# Fitting a helical minibinder to a Thermobifida DUF3291 protein

The site on this DUF3291 domain-containing protein from Thermobifida posed a mixed chemical problem. Its hydrophobic side chains lay among arginines, acidic residues and exposed backbone, and a binder that covers such polar groups must compensate for the water it displaces.

Target sequence: MSTPLLHGPPRDTDTPFSVEGLRSDADLPPVLAAVQSISLPDGPSEALDGLVDALSRRAADHPGLVRAADAVTVAGGAVLLVTLWESIADLRAFVLDSGADTRSWRARTGLTPVSERALWWTCRQGTPDPAEARSRLARLRADGPGPHAFTLRSPVPPPR

Starting binder sequence: MSERERRYREILREMRELEREMERQFRSIRRRFLASGDSSPRSFENRIYGNFEGFFIEYEHLEEELRALEREEQ

Structure prediction before any mutation:
Amino acid sequence: MSTPLLHGPPRDTDTPFSVEGLRSDADLPPVLAAVQSISLPDGPSEALDGLVDALSRRAADHPGLVRAADAVTVAGGAVLLVTLWESIADLRAFVLDSGADTRSWRARTGLTPVSERALWWTCRQGTPDPAEARSRLARLRADGPGPHAFTLRSPVPPPR
Amino acid sequence: MSERERRYREILREMRELEREMERQFRSIRRRFLASGDSSPRSFENRIYGNFEGFFIEYEHLEEELRALEREEQ
Repeated sequence: MSTPLLHGPPRDTDTPFSVEGLRSDADLPPVLAAVQSISLPDGPSEALDGLVDALSRRAADHPGLVRAADAVTVAGGAVLLVTLWESIADLRAFVLDSGADTRSWRARTGLTPVSERALWWTCRQGTPDPAEARSRLARLRADGPGPHAFTLRSPVPPPR
Repeated sequence: MSERERRYREILREMRELEREMERQFRSIRRRFLASGDSSPRSFENRIYGNFEGFFIEYEHLEEELRALEREEQ
């Protein structure tokens, strides 16, 4: 059984065998995308930096993480963390484990963050798009859980 | 005090701490929701469940541990 793999070219512009532009995302297995929006009504948004760093570090080492975008601060001071996961169970385990990070941060700062989360399935495994994540949060907020945006308490199976 | 009794008390203490945290977060979310001008009941529900999702996962985990301890004593 042959397994031809892409070899990274030694030069940027001389890559006749790069297939990234030829692949269709529709051929990839679906992964679970998740956005967490964190805001801080009782303090400056910069105080969230420590929490965001802790959550990002835990996600990076967590089983089942496919990819994470850099954290993005949006208008109003909320921070978006967007991650891709192999399964709902992997994300659930991360959420369970990350509870300690949030409790430690609250104990240290005395502040209470507000969090929202939205999930969706995607076949695109590149760096997640914060604009899509914001749209998914808005859709969940407006319409409730469904195929285009759901929650860990109302999970939707992967398409197909 | 036995190891089992110590663990039981720890689980109950952790569950109470999570309940207090949930209460604090509920008040914070409600305050922010009322200030935001977003009056949709679905939007409020999403903020509650999105913020409490981790809490519910941890609480469910503690409940399962508690039931396992109780079965071992039966």

The 74-residue binder faced the site with two helices. Each variant made one replacement in the parent, meaning the best design up to that point. Every reported effect rests on a computed assessment of a predicted structure, and nothing was measured.

## S40A

Binder S40 sat in a loop, without stable contact with the target. The S40A variant was predicted to bind about as well as the parent. Alanine found no partner either, and a new salt bridge between binder E60 and target R153 brought no evident benefit.

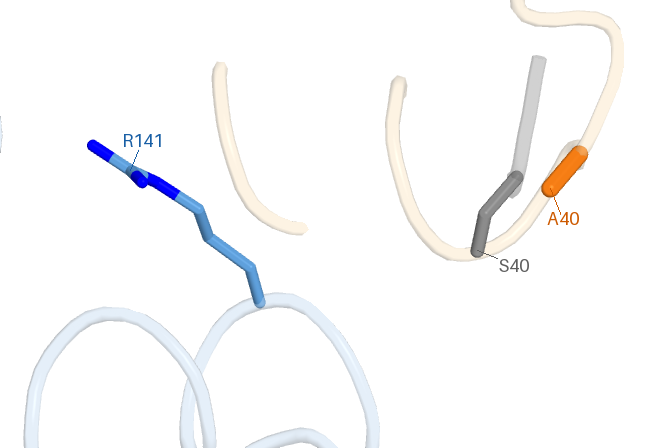
S40A near target R141, with the old side chain gray, the new one orange and the target blue. Dashes in these pictures mark polar contacts in a single prediction; only those that persist from model to model count as bonds in the text.

## E58R

Binder E58, in helix 2, rested against target L96 and formed a salt bridge with R103. When E58R was introduced, predicted binding weakened. The binder could no longer be placed reliably, plausibly because an attraction to target R103 had become a repulsion.

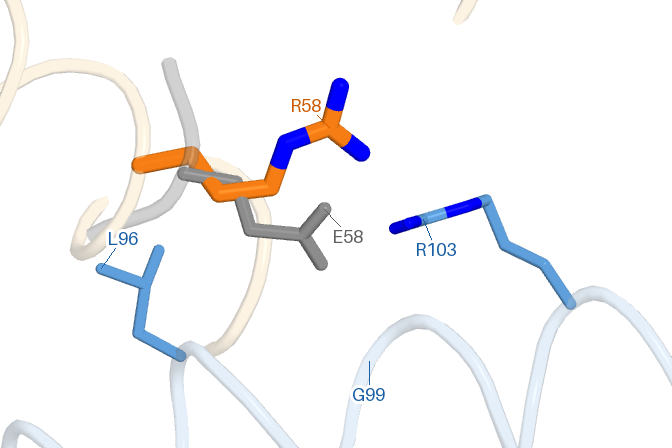
E58R with target L96, G99 and R103.

## S40Y

Tyrosine put a large aromatic ring in place of the binder's unengaged loop residue S40. The binder with S40Y matched the parent in predicted binding. Y40 also made no lasting contact. Elsewhere, binder E53 met target T151, while binder I57 and E60 lost target V95 and R92, respectively.

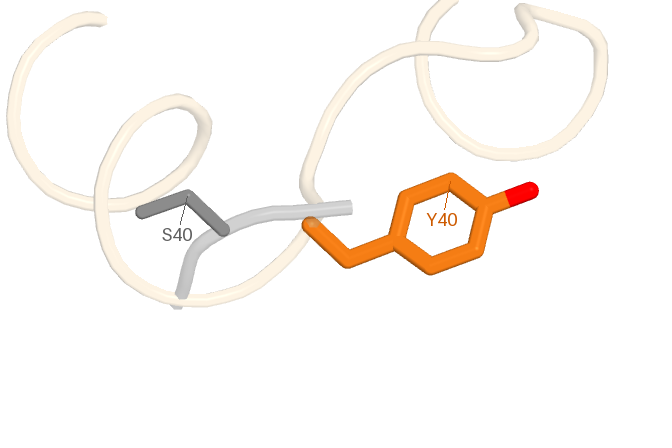
S40Y, with the old binder laid onto the new pose.

## S40D

Aspartate placed a negative charge at the same free loop position. With S40D, the binder's engagement was expected to be preserved. D40 found no steady partner, though binder E53 again met target T151. Three dissimilar replacements suggested that position 40 mattered little to the interface, and serine stayed.

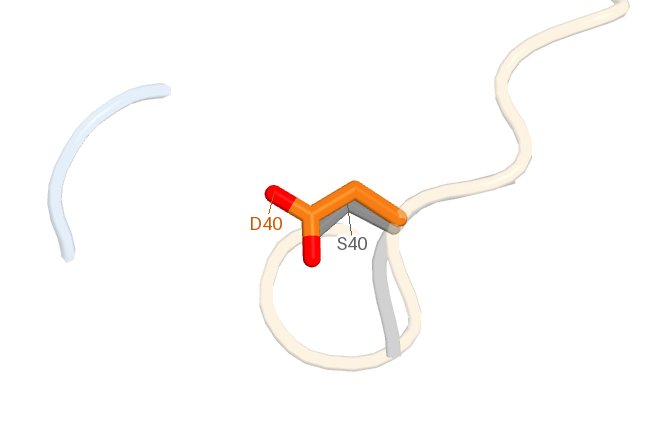
S40D, with the old binder superposed on the new pose.

## E53F

Binder E53, in helix 2, formed a salt bridge with target R117, lay against L152 and hydrogen-bonded to that leucine's backbone. The binder bearing E53F was predicted to stick less well than the parent. Its position on the target became uncertain, probably because phenylalanine could supply neither polar interaction.

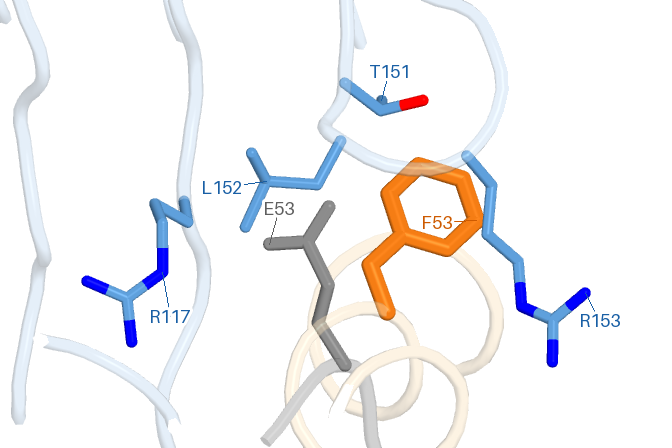
E53F with target R117, T151, L152 and R153.

## N51A

Binder N51, in helix 2, touched target V114 and S115 and hydrogen-bonded to the S115 backbone. The N51A variant bound about equally in the prediction and was not kept. Alanine only grazed target S115 and E116, but a new backbone hydrogen bond between binder G50 and target R117 may have offset the loss.

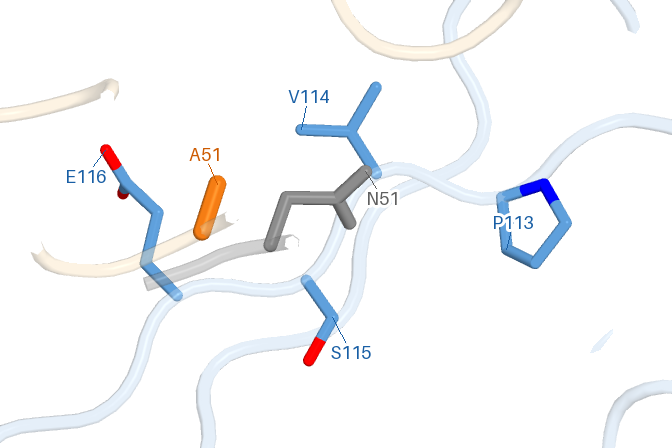
N51A with target P113, V114, S115 and E116.

## I57R

Binder I57, in helix 2, nestled among target R92, V95, L96 and L152. Introducing I57R into the parent weakened computed binding. No dependable arrangement emerged. Arginine presumably suited this largely hydrophobic patch poorly, especially beside the positive charge of target R92.

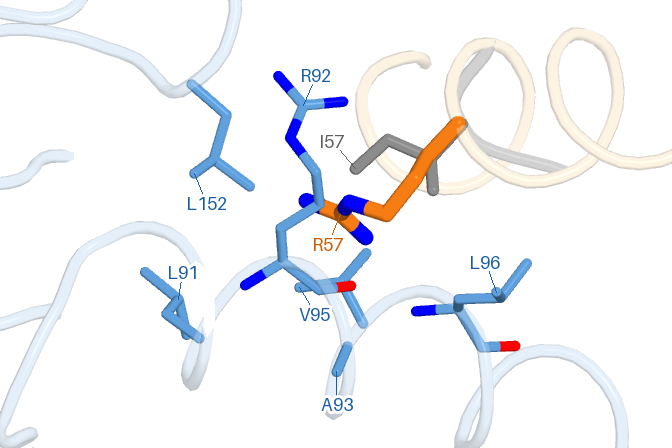
I57R laid onto the parent's pose, with target R92, V95, L96 and L152.

## E53L

Leucine replaced binder E53, the partner of target R117 and the L152 backbone. The binder with E53L was predicted to underperform the parent, and its placement was unreliable. Since leucine is closer to glutamate in size than phenylalanine is, the missing carboxylate seemed a likelier explanation for both results than bulk.

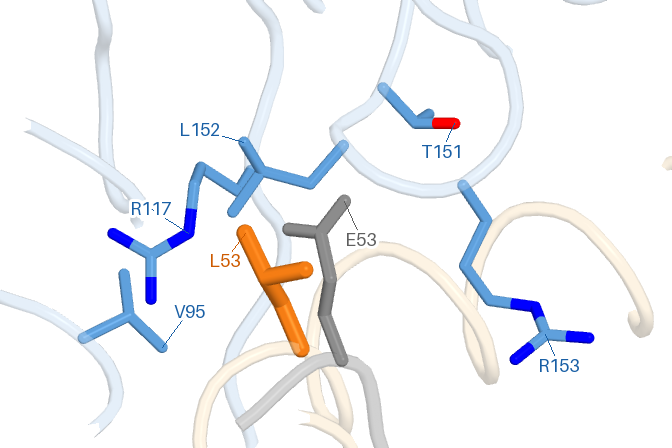
E53L laid onto the parent's pose, with target R117, T151, L152 and R153.

## R47M

Binder R47, in helix 2, lay close to another positive charge, target R141. With R47M, engagement was expected to hold steady, so arginine stayed. Methionine only brushed target E116 and R141, while binder N46 gained a hydrogen bond to the target L140 backbone. Any relief from repulsion apparently counted for little.

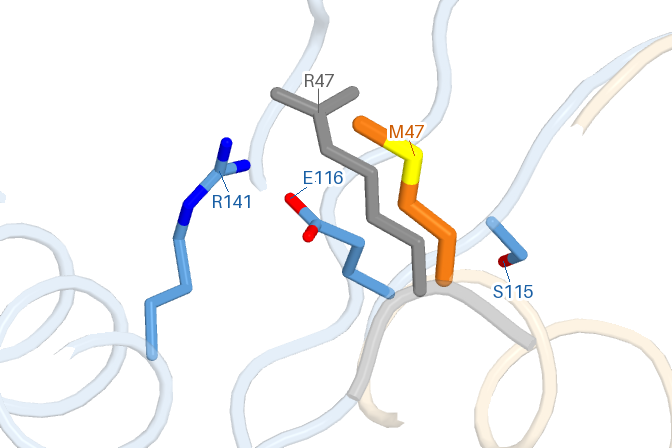
R47M with target S115, E116 and R141.

## S43R

Binder S43, in helix 2, scarcely reached target R141. The binder bearing S43R was predicted to stick better and became the new parent.

R43 lay against target A142. Binder N46 met target G144, binder R47 met target R141, and binder G50 gained a backbone hydrogen bond with target R117, although binder N51 lost its bonds to target S115. The benefit may have come from arginine's longer reach, this wider rearrangement, or both.

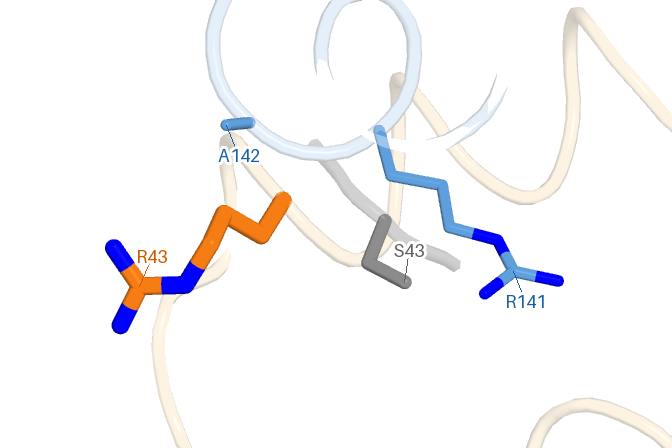
S43R with target R141 and A142.

## S28V

Binder S28, in helix 1, made only glancing contact with target P41. The S28V variant was predicted to bind far better, and the replacement was carried forward with S43R.

Valine settled against target P41 and V114, where a nonpolar side chain probably fitted better than a hydroxyl that is costly to strip of water. Binder R32 also gained a hydrogen bond to target S39, and binder N51 regained one to the target S115 backbone.

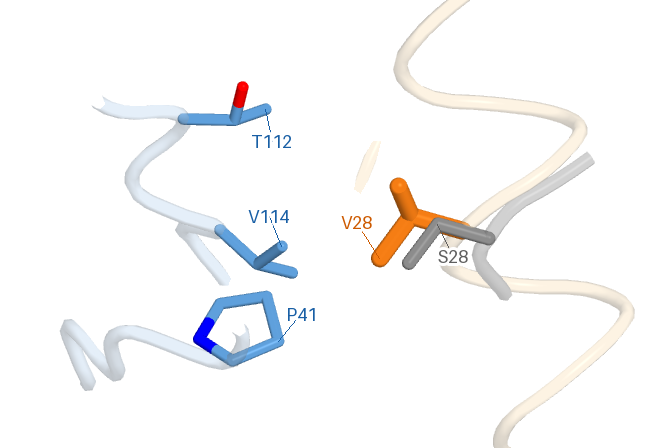
S28V with target P41, T112 and V114.

## Q25D

Binder Q25, in helix 1, hydrogen-bonded to the backbone of target P113. When Q25D was introduced, predicted binding was essentially unchanged, and the parent was retained. D25 formed a salt bridge with target R106 while binder E21 lost its own, so the replacement seemingly just exchanged one acidic partner for another.

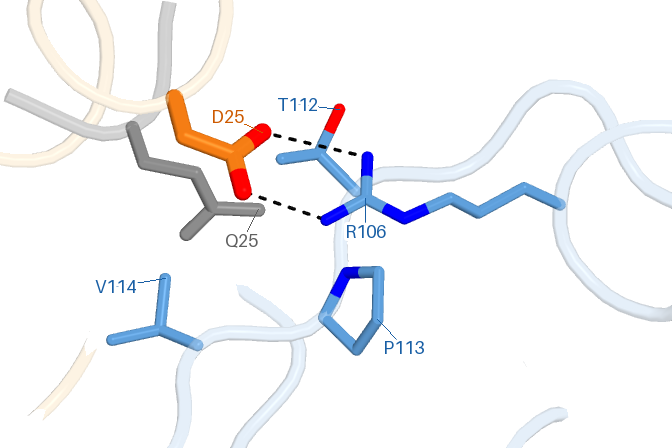
Q25D with target R106, T112, P113 and V114.

## G50N

Binder G50, in helix 2, shared a backbone hydrogen bond with target R117. The binder with G50N was predicted to outbind the parent and took its place.

N50 leaned on target E116 and hydrogen-bonded to the R117 backbone. Binder Q25 and R47 gained contact with target T112 and E116, respectively, while binder N46 let go of target R141 and G144. Asparagine probably helped by covering more of the strand while still satisfying its backbone.

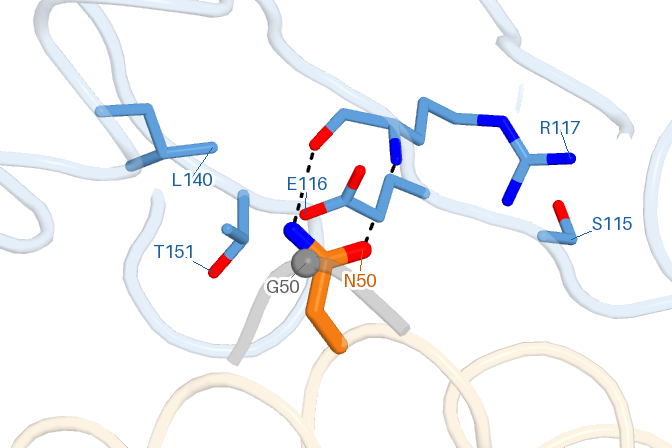
G50N with target S115, E116 and R117.

## G54D

Binder G54, in helix 2, lightly touched target V95. With G54D, engagement was expected to be impaired. Aspartate contacted target V95 and formed a salt bridge with R117, but binder E53 lost its bridge to that arginine. The two acids may have competed, and a charge beside valine may have added a desolvation cost.

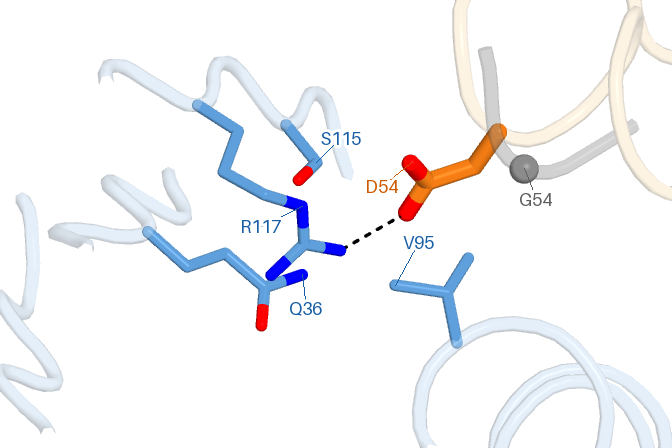
G54D with target Q36, V95, S115 and R117.

## F26Q

Binder F26, in helix 1, had no persistent contact with the target. The binder bearing F26Q was predicted to stick worse than the parent. Glutamine made none either, so the contacts did not explain the result. Phenylalanine may have supported the binder's own fold.

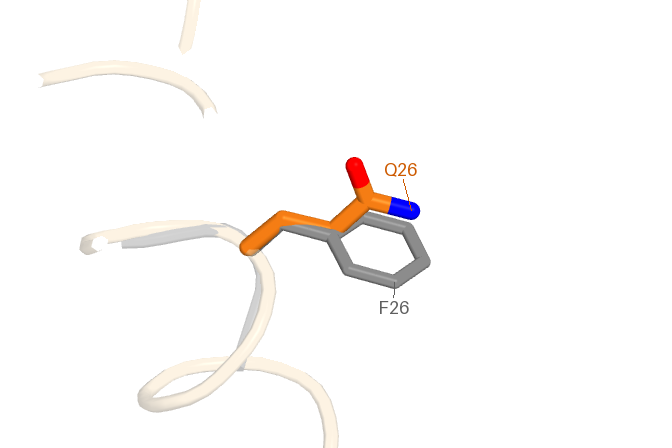
Close-up of F26Q in the binder.

## R47M in the S28V/S43R/G50N parent

In this parent, binder R47 lay against target E116, formed a salt bridge with it and hydrogen-bonded to the S115 backbone. The R47M variant was predicted to bind far worse.

Methionine held no stable contact, and binder I29 lost target V114. A replacement that had been neutral earlier was now costly, probably because arginine had acquired polar partners that methionine could not serve.

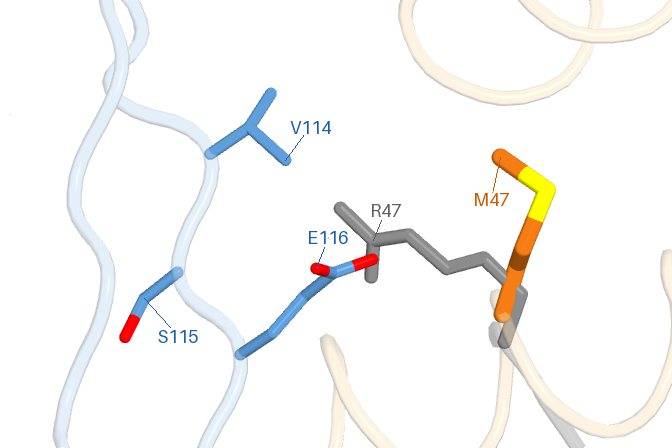
R47M with target V114, S115 and E116.

## I29A

Binder I29, in helix 1, rested on target V114. When I29A was introduced, modelled binding weakened greatly. Alanine lost that contact, and binder Q25, V28 and R32 lost interactions with target P113, P41 and S39, respectively. Isoleucine's bulk likely positioned this whole stretch of helix.

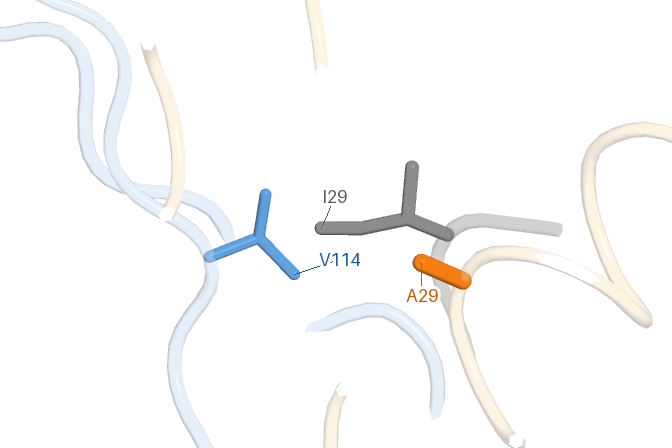
I29A with target V114.

## The resulting design and what the predictions favored

The best design was S28V/S43R/G50N. It had a confidently modelled interface and was predicted to bind far better than the starting binder.

Final sequence: MSERERRYREILREMRELEREMERQFRVIRRRFLASGDSSPRRFENRIYNNFEGFFIEYEHLEEELRALEREEQ

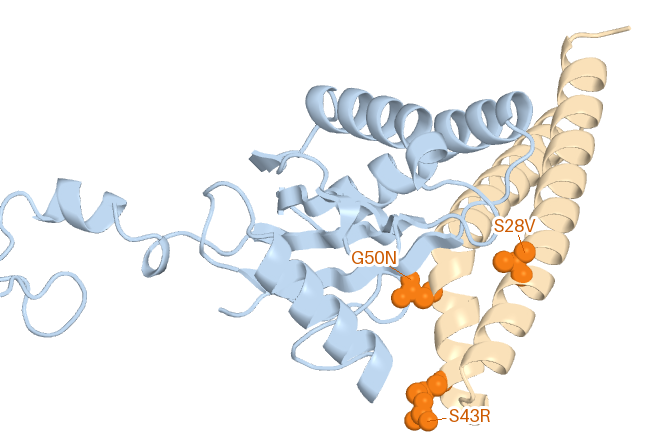
The final complex, with the target pale blue, the binder pale orange and the side chains of S28V/S43R/G50N as orange spheres.

The predictions favored branched hydrophobic side chains at two patches: binder V28 and I29 against target P41 and V114, and binder I57 against target V95 and L96. Around these, they favored specific polar partners. Binder E53 and E58 supplied acids for target R117 and R103, binder R47 paired with target E116, and binder N50 hydrogen-bonded to the target strand. Arginine was also preferred to serine at binder position 43, although its contact with target A142 was not evident in the final interface.

The predictions argued against making binder position 53 hydrophobic, putting arginine at 57 or 58, adding a competing acid at 54, shrinking I29, or removing R47 once it had partners. Binder position 40 tolerated varied chemistry, and Q25D and N51A were neutral in the parents where they were tried. F26, however, was better retained even though it had no steady contact with the target.